Designing a nanobody against a bacterial pleckstrin homology domain protein

Target, a pleckstrin homology domain-containing protein from Micrococcales: MTQVSYGPEGVDIRFPGWEATMAGRGFLRVPISALLSARVEPGWTSEILGMRSGLVVSGYRKLGTFTHPSGVRRLVSMKRGVPLLRLSTVRGETGFDEILLSTDDAHRIAQAIHRSAAR

Starting nanobody, numbered sequentially along the chain: QVQLVESGGGLAQAGGSLRLSCAASGRTSSIFMMAWFRQPPGKEREFVAAGIVSTGTTYYADSVKGRFTISRDNAKNTVYLQMNSLKPEDTAVYYCAAMVRLAPGSRAYEAYWGQGTQVTVSS

Structure prediction before any mutation:
């Protein structure tokens, strides 16, 4: 399962084993400076994310890079029934406009990000 | 466009062994990866093992490493799961999956599933 953690250097995203093959990478760090916003959504989105490089299992899993016709580029590791962490990021620093991650820690991570952004 | 048929499930004692088989038919030349998933009672479907067809590279869930072995018969488009040192926690419906390219040369994949085979491990 994709592993997501938040710490002093930002959000670390690790794609273990076969997931790395589908995601096109084993690891991505989103530095604090590239984190524009974070929010949590209930487990699954039916939103049209774009053309994929990676895997879709209908109604269950989306894993890979999605490029929308509008130009929005997303990194996605989503699993039905697991809370969805949605990050907006600086495309020039991460390669993505948004990063969508199913993790049981979604609420804790979003809250931690919001606390460190407080004035 | 790909059909998958699992076999070899059944009842085993803790510490025992079972061998699952999954035969693929249809557009098998488009299969990138064959995998096993399982669904324990009252739990979500979870990854068990996978193999990339062209390279033979294999992946295992931590819970099965050292006990389960995925292998493939290239001539038969059949993947196997050798399950040794079985535990009651391995009780699940085991599903074969094929991750299939949408078009030649594509990196867009779609999964096809078998109907599953029950494995029950009693103490």

All structures and binding effects described here were inferred by computation, and none was measured.

1. The first mutant carried Y59I. Tyr59, in the binder's CDR2, rested against target Gly17 and Trp18 and hydrogen bonded to Thr21. The modelled interaction got weaker, and the starting design was kept. Isoleucine still reached Gly17 and Trp18, but it has no hydroxyl, and the bond to Thr21 disappeared. Binder Met33 shifted from Trp18 to Thr21, binder Ala111 and Trp113 left target Val57, and binder Glu44 gained a salt bridge to Lys79. Tyrosine probably helped seat the nanobody by combining a flat ring with a polar tip.

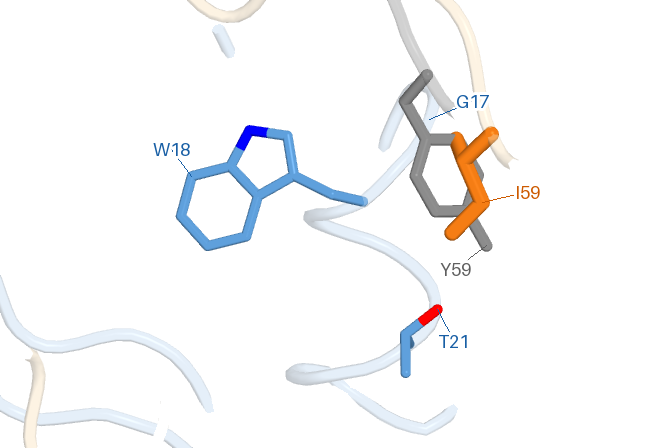
Y59I beside target Gly17, Trp18 and Thr21, with the old side chain in gray, the new one in orange and target residues in blue. In every panel, a dashed line is a polar contact in that particular model; the description keeps to bonds found in a majority of the models.

2. Next came F32Y/A108D/Y109F. Binder Phe32, in CDR1, lay against Thr21 and Met22 of a target helix. In CDR3, Ala108 touched target Arg52, while Tyr109 contacted Met22, Gly54 and Leu55 and used its backbone to hydrogen bond with Arg52, Gly54 and Val56. This mutant came out far behind the starting design in the prediction. It could not be placed reliably on the target, so its contacts were unknown. Burying a new hydroxyl at position 32 may have been costly, but the three changes could not be separated.

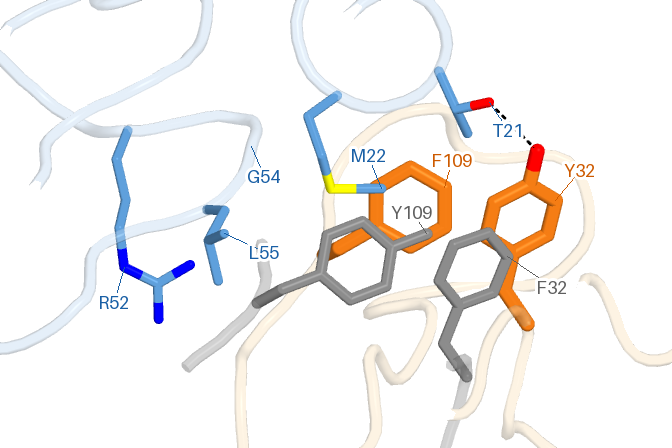
Y109F and F32Y, shown with target Thr21, Met22, Arg52, Gly54 and Leu55.

3. A111E changed a CDR3 alanine that sat against Val57 on a target strand. Predicted affinity was far lower, and no dependable binding arrangement emerged. As the only change, the glutamate was responsible. It likely brought a charge against a hydrophobic surface, where it would have to shed water without gaining a partner.

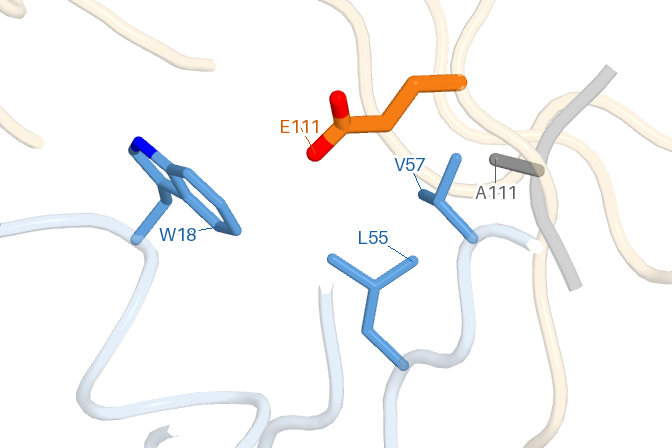
A111E near target Trp18, Leu55 and Val57.

4. M33E/L102F/Y109E altered binder Met33, which contacted target Trp18, Leu102, which only grazed Arg52, and Tyr109, which lay over Met22, Gly54 and Leu55. By the score, the mutant was far inferior to the starting design. Its position on the target was uncertain. Two largely nonpolar contact residues had become acids, a plausible mismatch with this greasy surface, although the larger residue at 102 may also have contributed.

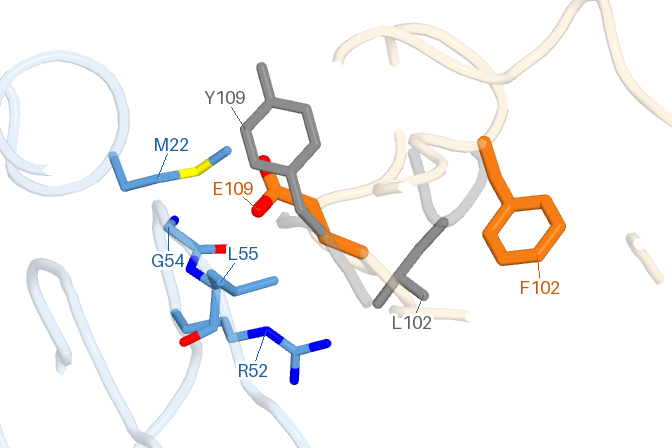
Y109E and L102F laid onto the earlier design's pose, with target Met22, Arg52, Gly54 and Leu55.

5. I52Y/Y59L changed two CDR2 residues. Binder Ile52 made only marginal contact with target Thr21, whereas Tyr59 hydrogen bonded to it and touched Gly17 and Trp18. The modelled interaction became much weaker, with no convincing complex to inspect. Leucine, like isoleucine in mutant 1, could not supply the hydrogen bond, and a tyrosine at 52 may have added crowding. Neither change was carried forward.

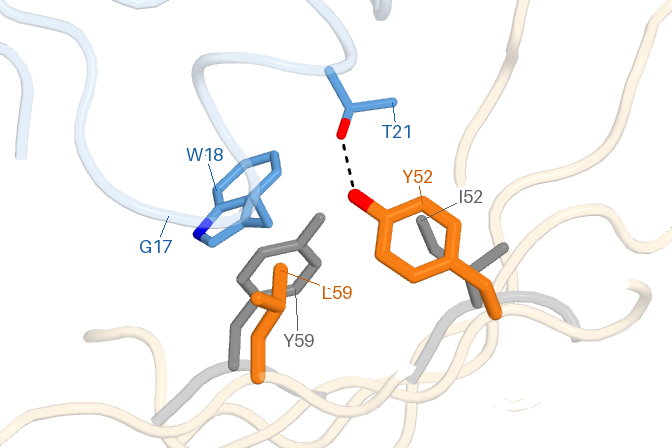
Y59L and I52Y next to target Gly17, Trp18 and Thr21.

6. M99L/Y109F fell within CDR3. Binder Met99 contacted target Trp18, Met22 and Leu55, and Tyr109 supplied its ring contacts and backbone bonds along the target strand. The pair came out ahead in the prediction and became the best design so far. Both new residues kept their predecessors' contacts. Elsewhere, binder Glu44 formed a salt bridge with Lys79, and binder Trp113 lost touch with Val57. Leucine is less flexible than methionine and phenylalanine is less polar than tyrosine, so either could have suited this hydrophobic patch. The result also suggested that Y109F alone had not caused the setback in mutant 2.

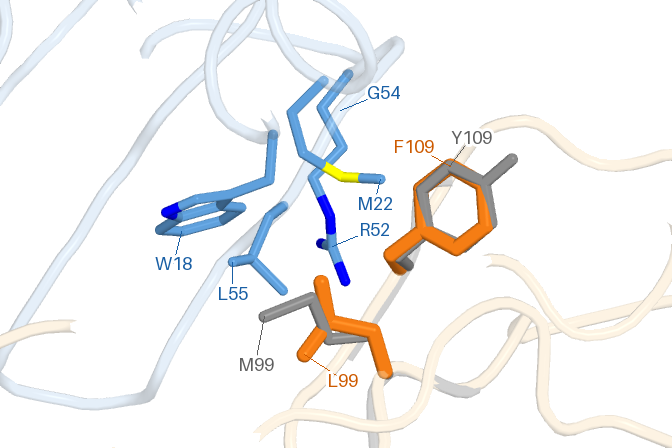
Y109F and M99L among target Trp18, Met22, Arg52, Gly54 and Leu55.

7. E110G removed the side chain of a CDR3 glutamate that only brushed target Arg52, Leu55 and Val56. Predicted affinity was higher, so the change joined M99L/Y109F in the best design so far. Glycine made equally faint contact. Binder Arg45, in the framework, gained backbone hydrogen bonds to target Tyr60 and Lys79, while the Glu44 salt bridge was lost. The local contacts did not explain the gain; removing a charge or freeing the backbone beside Phe109 may have let the loop settle.

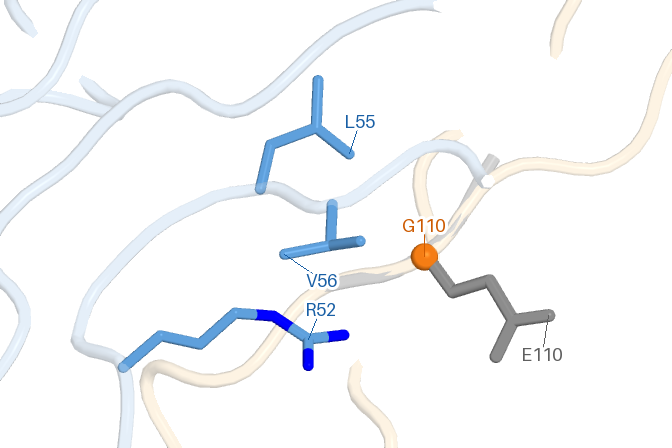
E110G alongside target Arg52, Leu55 and Val56.

8. F32Y/F109L changed two binder rings that shared target Met22: Phe32 also touched Thr21, and Phe109 also touched Gly54 and Leu55. The mutant proved far inferior by the score to the best design so far, and it found no reliable placement. Leucine may have covered the patch less fully than a ring. However, F32Y had now appeared in two large setbacks, so its hydroxyl was also suspect.

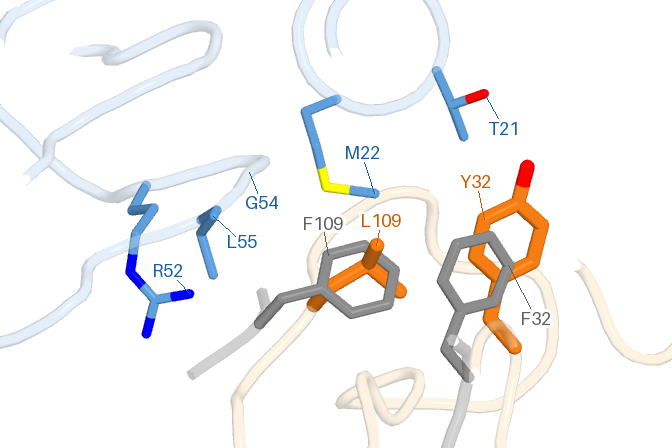
F109L and F32Y with target Thr21, Met22, Arg52, Gly54 and Leu55.

9. A50W/R107S/A111F involved binder Ala50 in CDR2, which had no consistent target contact, Ala111 against target Val57, and Arg107 in CDR3. In the best design so far, Arg107 hydrogen bonded to the backbone of target Thr21 and Met22, lay against and bonded to Ser53, and paired backbone to backbone with Gly54. Predicted affinity was much lower, and the binding geometry was unresolved. Serine is too short to span helix and strand as arginine did, and the two new aromatic residues may not have fitted where alanines had been.

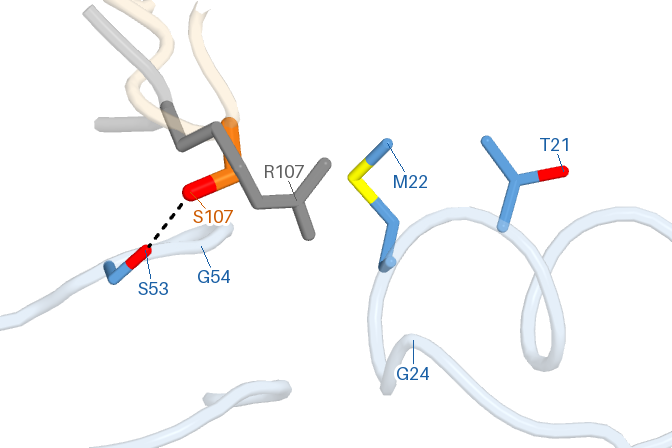
R107S near target Thr21, Met22, Gly24, Ser53 and Gly54.

10. In I52M/L102T/F109Y, binder Ile52 and Leu102 had only glancing contacts, with target Thr21 and Arg52 respectively, while Phe109 lay over Met22, Gly54 and Leu55. The prediction put this mutant far behind, without a trustworthy model of the complex. Tyrosine at 109 had been accommodated in the starting design, so its return seemed an incomplete explanation. Positions 52 and 102 might have influenced loop shape, but their contacts did not account for the result.

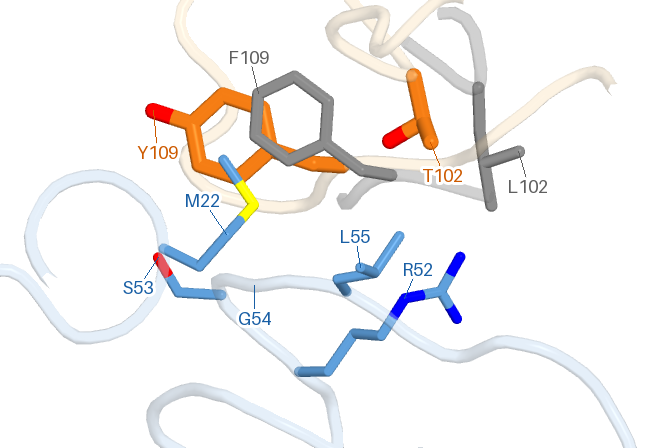
F109Y and L102T with target Met22, Arg52, Ser53, Gly54 and Leu55.

11. A108S/G110E changed the binder residues on either side of Phe109. Ala108 touched target Arg52, and Gly110 skimmed Arg52, Leu55 and Val56. The modelled interaction got much weaker, and the nanobody could no longer be positioned with confidence. Restoring glutamate undid the change made in mutant 7, but that left a sequence differing from mutant 6 only by Ser108. Serine therefore seemed unfavorable in that setting, perhaps because a short polar group so near the main chain disturbed the backbone pairing.

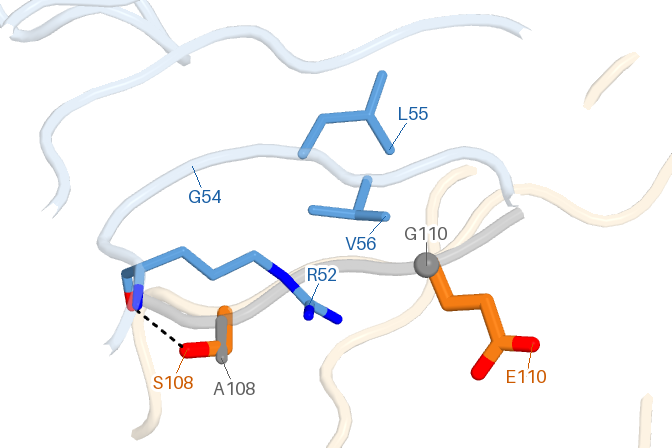
A108S and G110E beside target Arg52, Gly54, Leu55 and Val56.

12. Y59H/R107V replaced two binder residues that hydrogen bonded to the target helix: Tyr59 at Thr21, and Arg107 at the backbone of Thr21 and Met22, as well as at Ser53 and Gly54 on the strand. This mutant was greatly inferior by the score and gave no credible bound structure. Histidine has a shorter reach than tyrosine, and valine has no side-chain hydrogen bond donor. Either loss could have mattered.

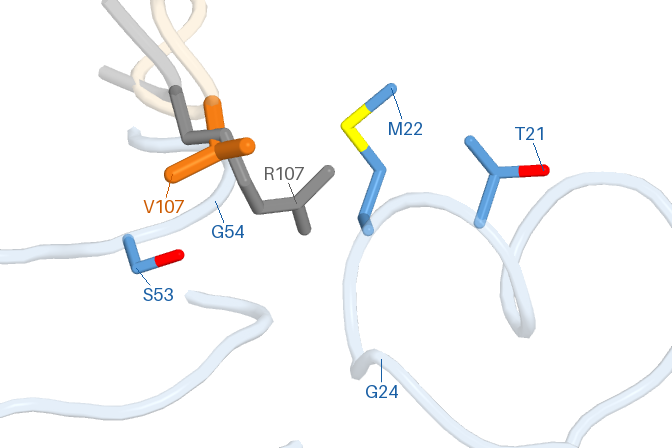
R107V with target Thr21, Met22, Gly24, Ser53 and Gly54.

13. Y59V/L99W/A111M changed binder Tyr59, which met target Gly17, Trp18 and Thr21, Leu99, which lay between Trp18 and Leu55, and Ala111, which touched Val57. Predicted affinity was lower than for the best design so far. Val59 retained only Gly17, Trp99 contacted Trp18 and Met22 but left Leu55, and Met111 reached Leu55 instead of Val57. Binder Phe47 gained contact with Gly17, but Met33 lost Trp18 and Arg45 lost its backbone bonds. The altered side-chain sizes seem to have shifted the fit across the interface.

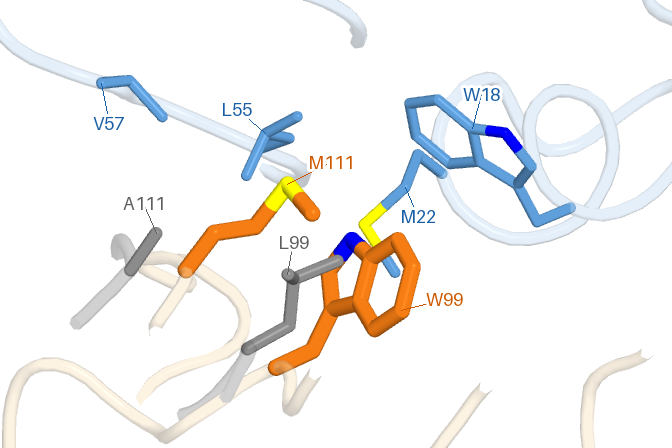
L99W and A111M among target Trp18, Met22, Leu55 and Val57.

14. L99S/L102T replaced two CDR3 leucines, one against target Trp18 and Leu55, the other at the fringe near Arg52. The mutant came out far behind in the prediction, with no settled position on the target. Serine probably left a polar gap in the hydrophobic center. L102T had also been present in mutant 10, however, so it could have shared the blame.

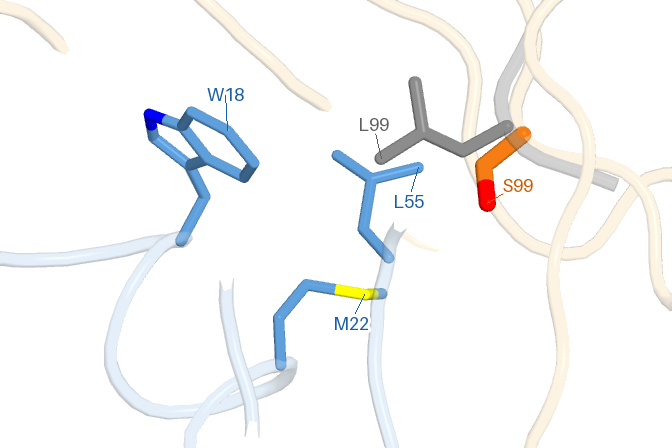
L99S laid onto the earlier design's pose, with target Trp18, Met22 and Leu55.

15. F109G removed the binder ring that covered target Met22, Gly54 and Leu55, at a position whose backbone bonded to Arg52, Gly54 and Val56. The modelled interaction was far weaker, and no reliable complex was obtained. Glycine can in principle make the same backbone bonds, so this single change suggested that the ring was needed to fill the patch and hold the main chain in place.

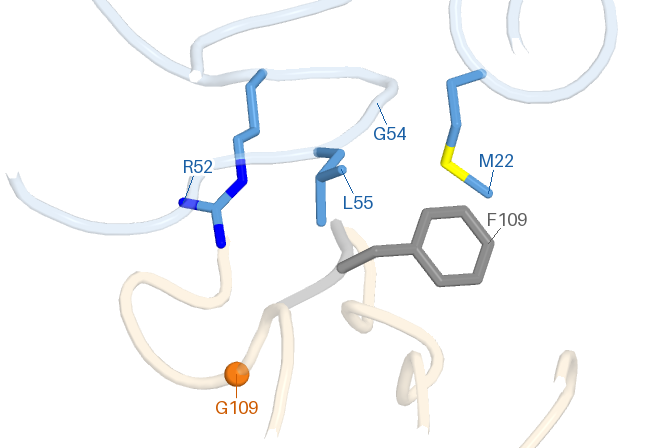
F109G laid onto the earlier design's pose, with target Met22, Arg52, Gly54 and Leu55.

16. I52V/A103S/A108Q changed binder Ile52, which grazed target Thr21, Ala103 in CDR3, which had no lasting target contact, and Ala108, which touched target Arg52. The mutant was superior by the score, and all three changes were kept. Val52 and Ser103 made no regular contact, while Gln108 lay against Arg52. Glutamine's longer, neutral side chain may have followed the arginine while holding its polar end away from the backbone, unlike serine or aspartate. No new contact explained the gain, and no single change could be credited.

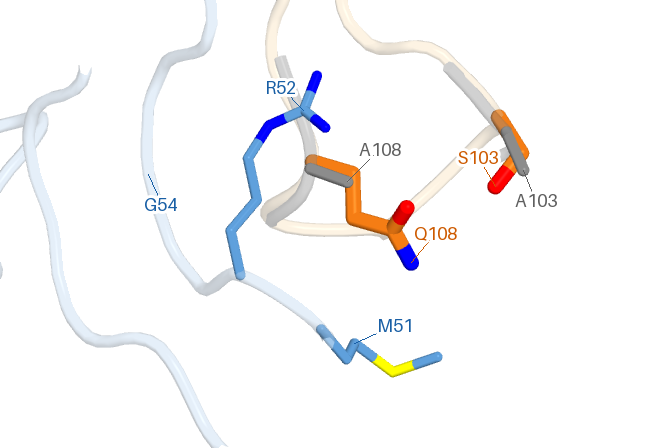
A108Q and A103S near target Met51, Arg52 and Gly54.

The best design overall carried I52V/M99L/A103S/A108Q/Y109F/E110G. It came out far ahead of the starting design in the prediction, although confidence in its modelled interface was only moderate.

Final nanobody: QVQLVESGGGLAQAGGSLRLSCAASGRTSSIFMMAWFRQPPGKEREFVAAGVVSTGTTYYADSVKGRFTISRDNAKNTVYLQMNSLKPEDTAVYYCAALVRLSPGSRQFGAYWGQGTQVTVSS

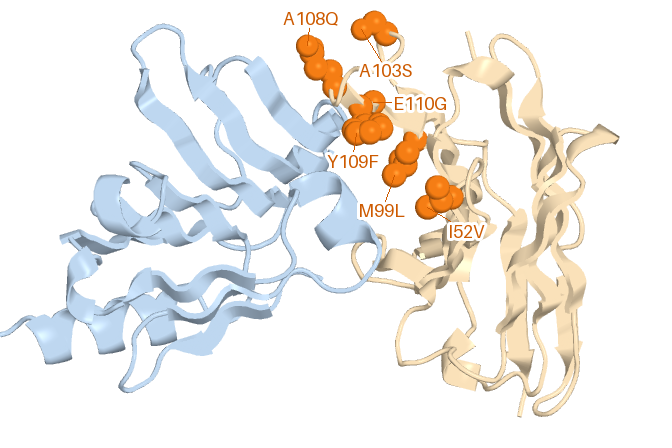
The whole final complex, with the target in pale blue, the binder in pale orange and side chains that differ from the start as orange spheres.

For this target, the predictions favored hydrophobic cover for Trp18, Met22 and Leu55, together with backbone pairing along the strand from Arg52 to Val56. Binder Met33, Phe37, Phe47 and a medium-sized nonpolar residue at 99 surrounded Trp18, while Phe32 and an aromatic ring at 109 covered Met22. Tyr59 and Arg107 supplied long side chains that hydrogen bonded to the target helix, and the backbones of 107 and 109 engaged the strand. At the edges, the favored design had glutamine at 108, glycine at 110 and a small nonpolar residue at 111, with framework Arg45 and Trp113 meeting target Tyr60.

The predictions argued most directly against a negative charge at 111, removing the ring at 109, and trading Tyr59 for an aliphatic residue. On evidence from combined changes, they also disfavored shortening Arg107, tyrosine at 32, acids at 33 or 109, serine or tryptophan at 99, and short polar residues at 108.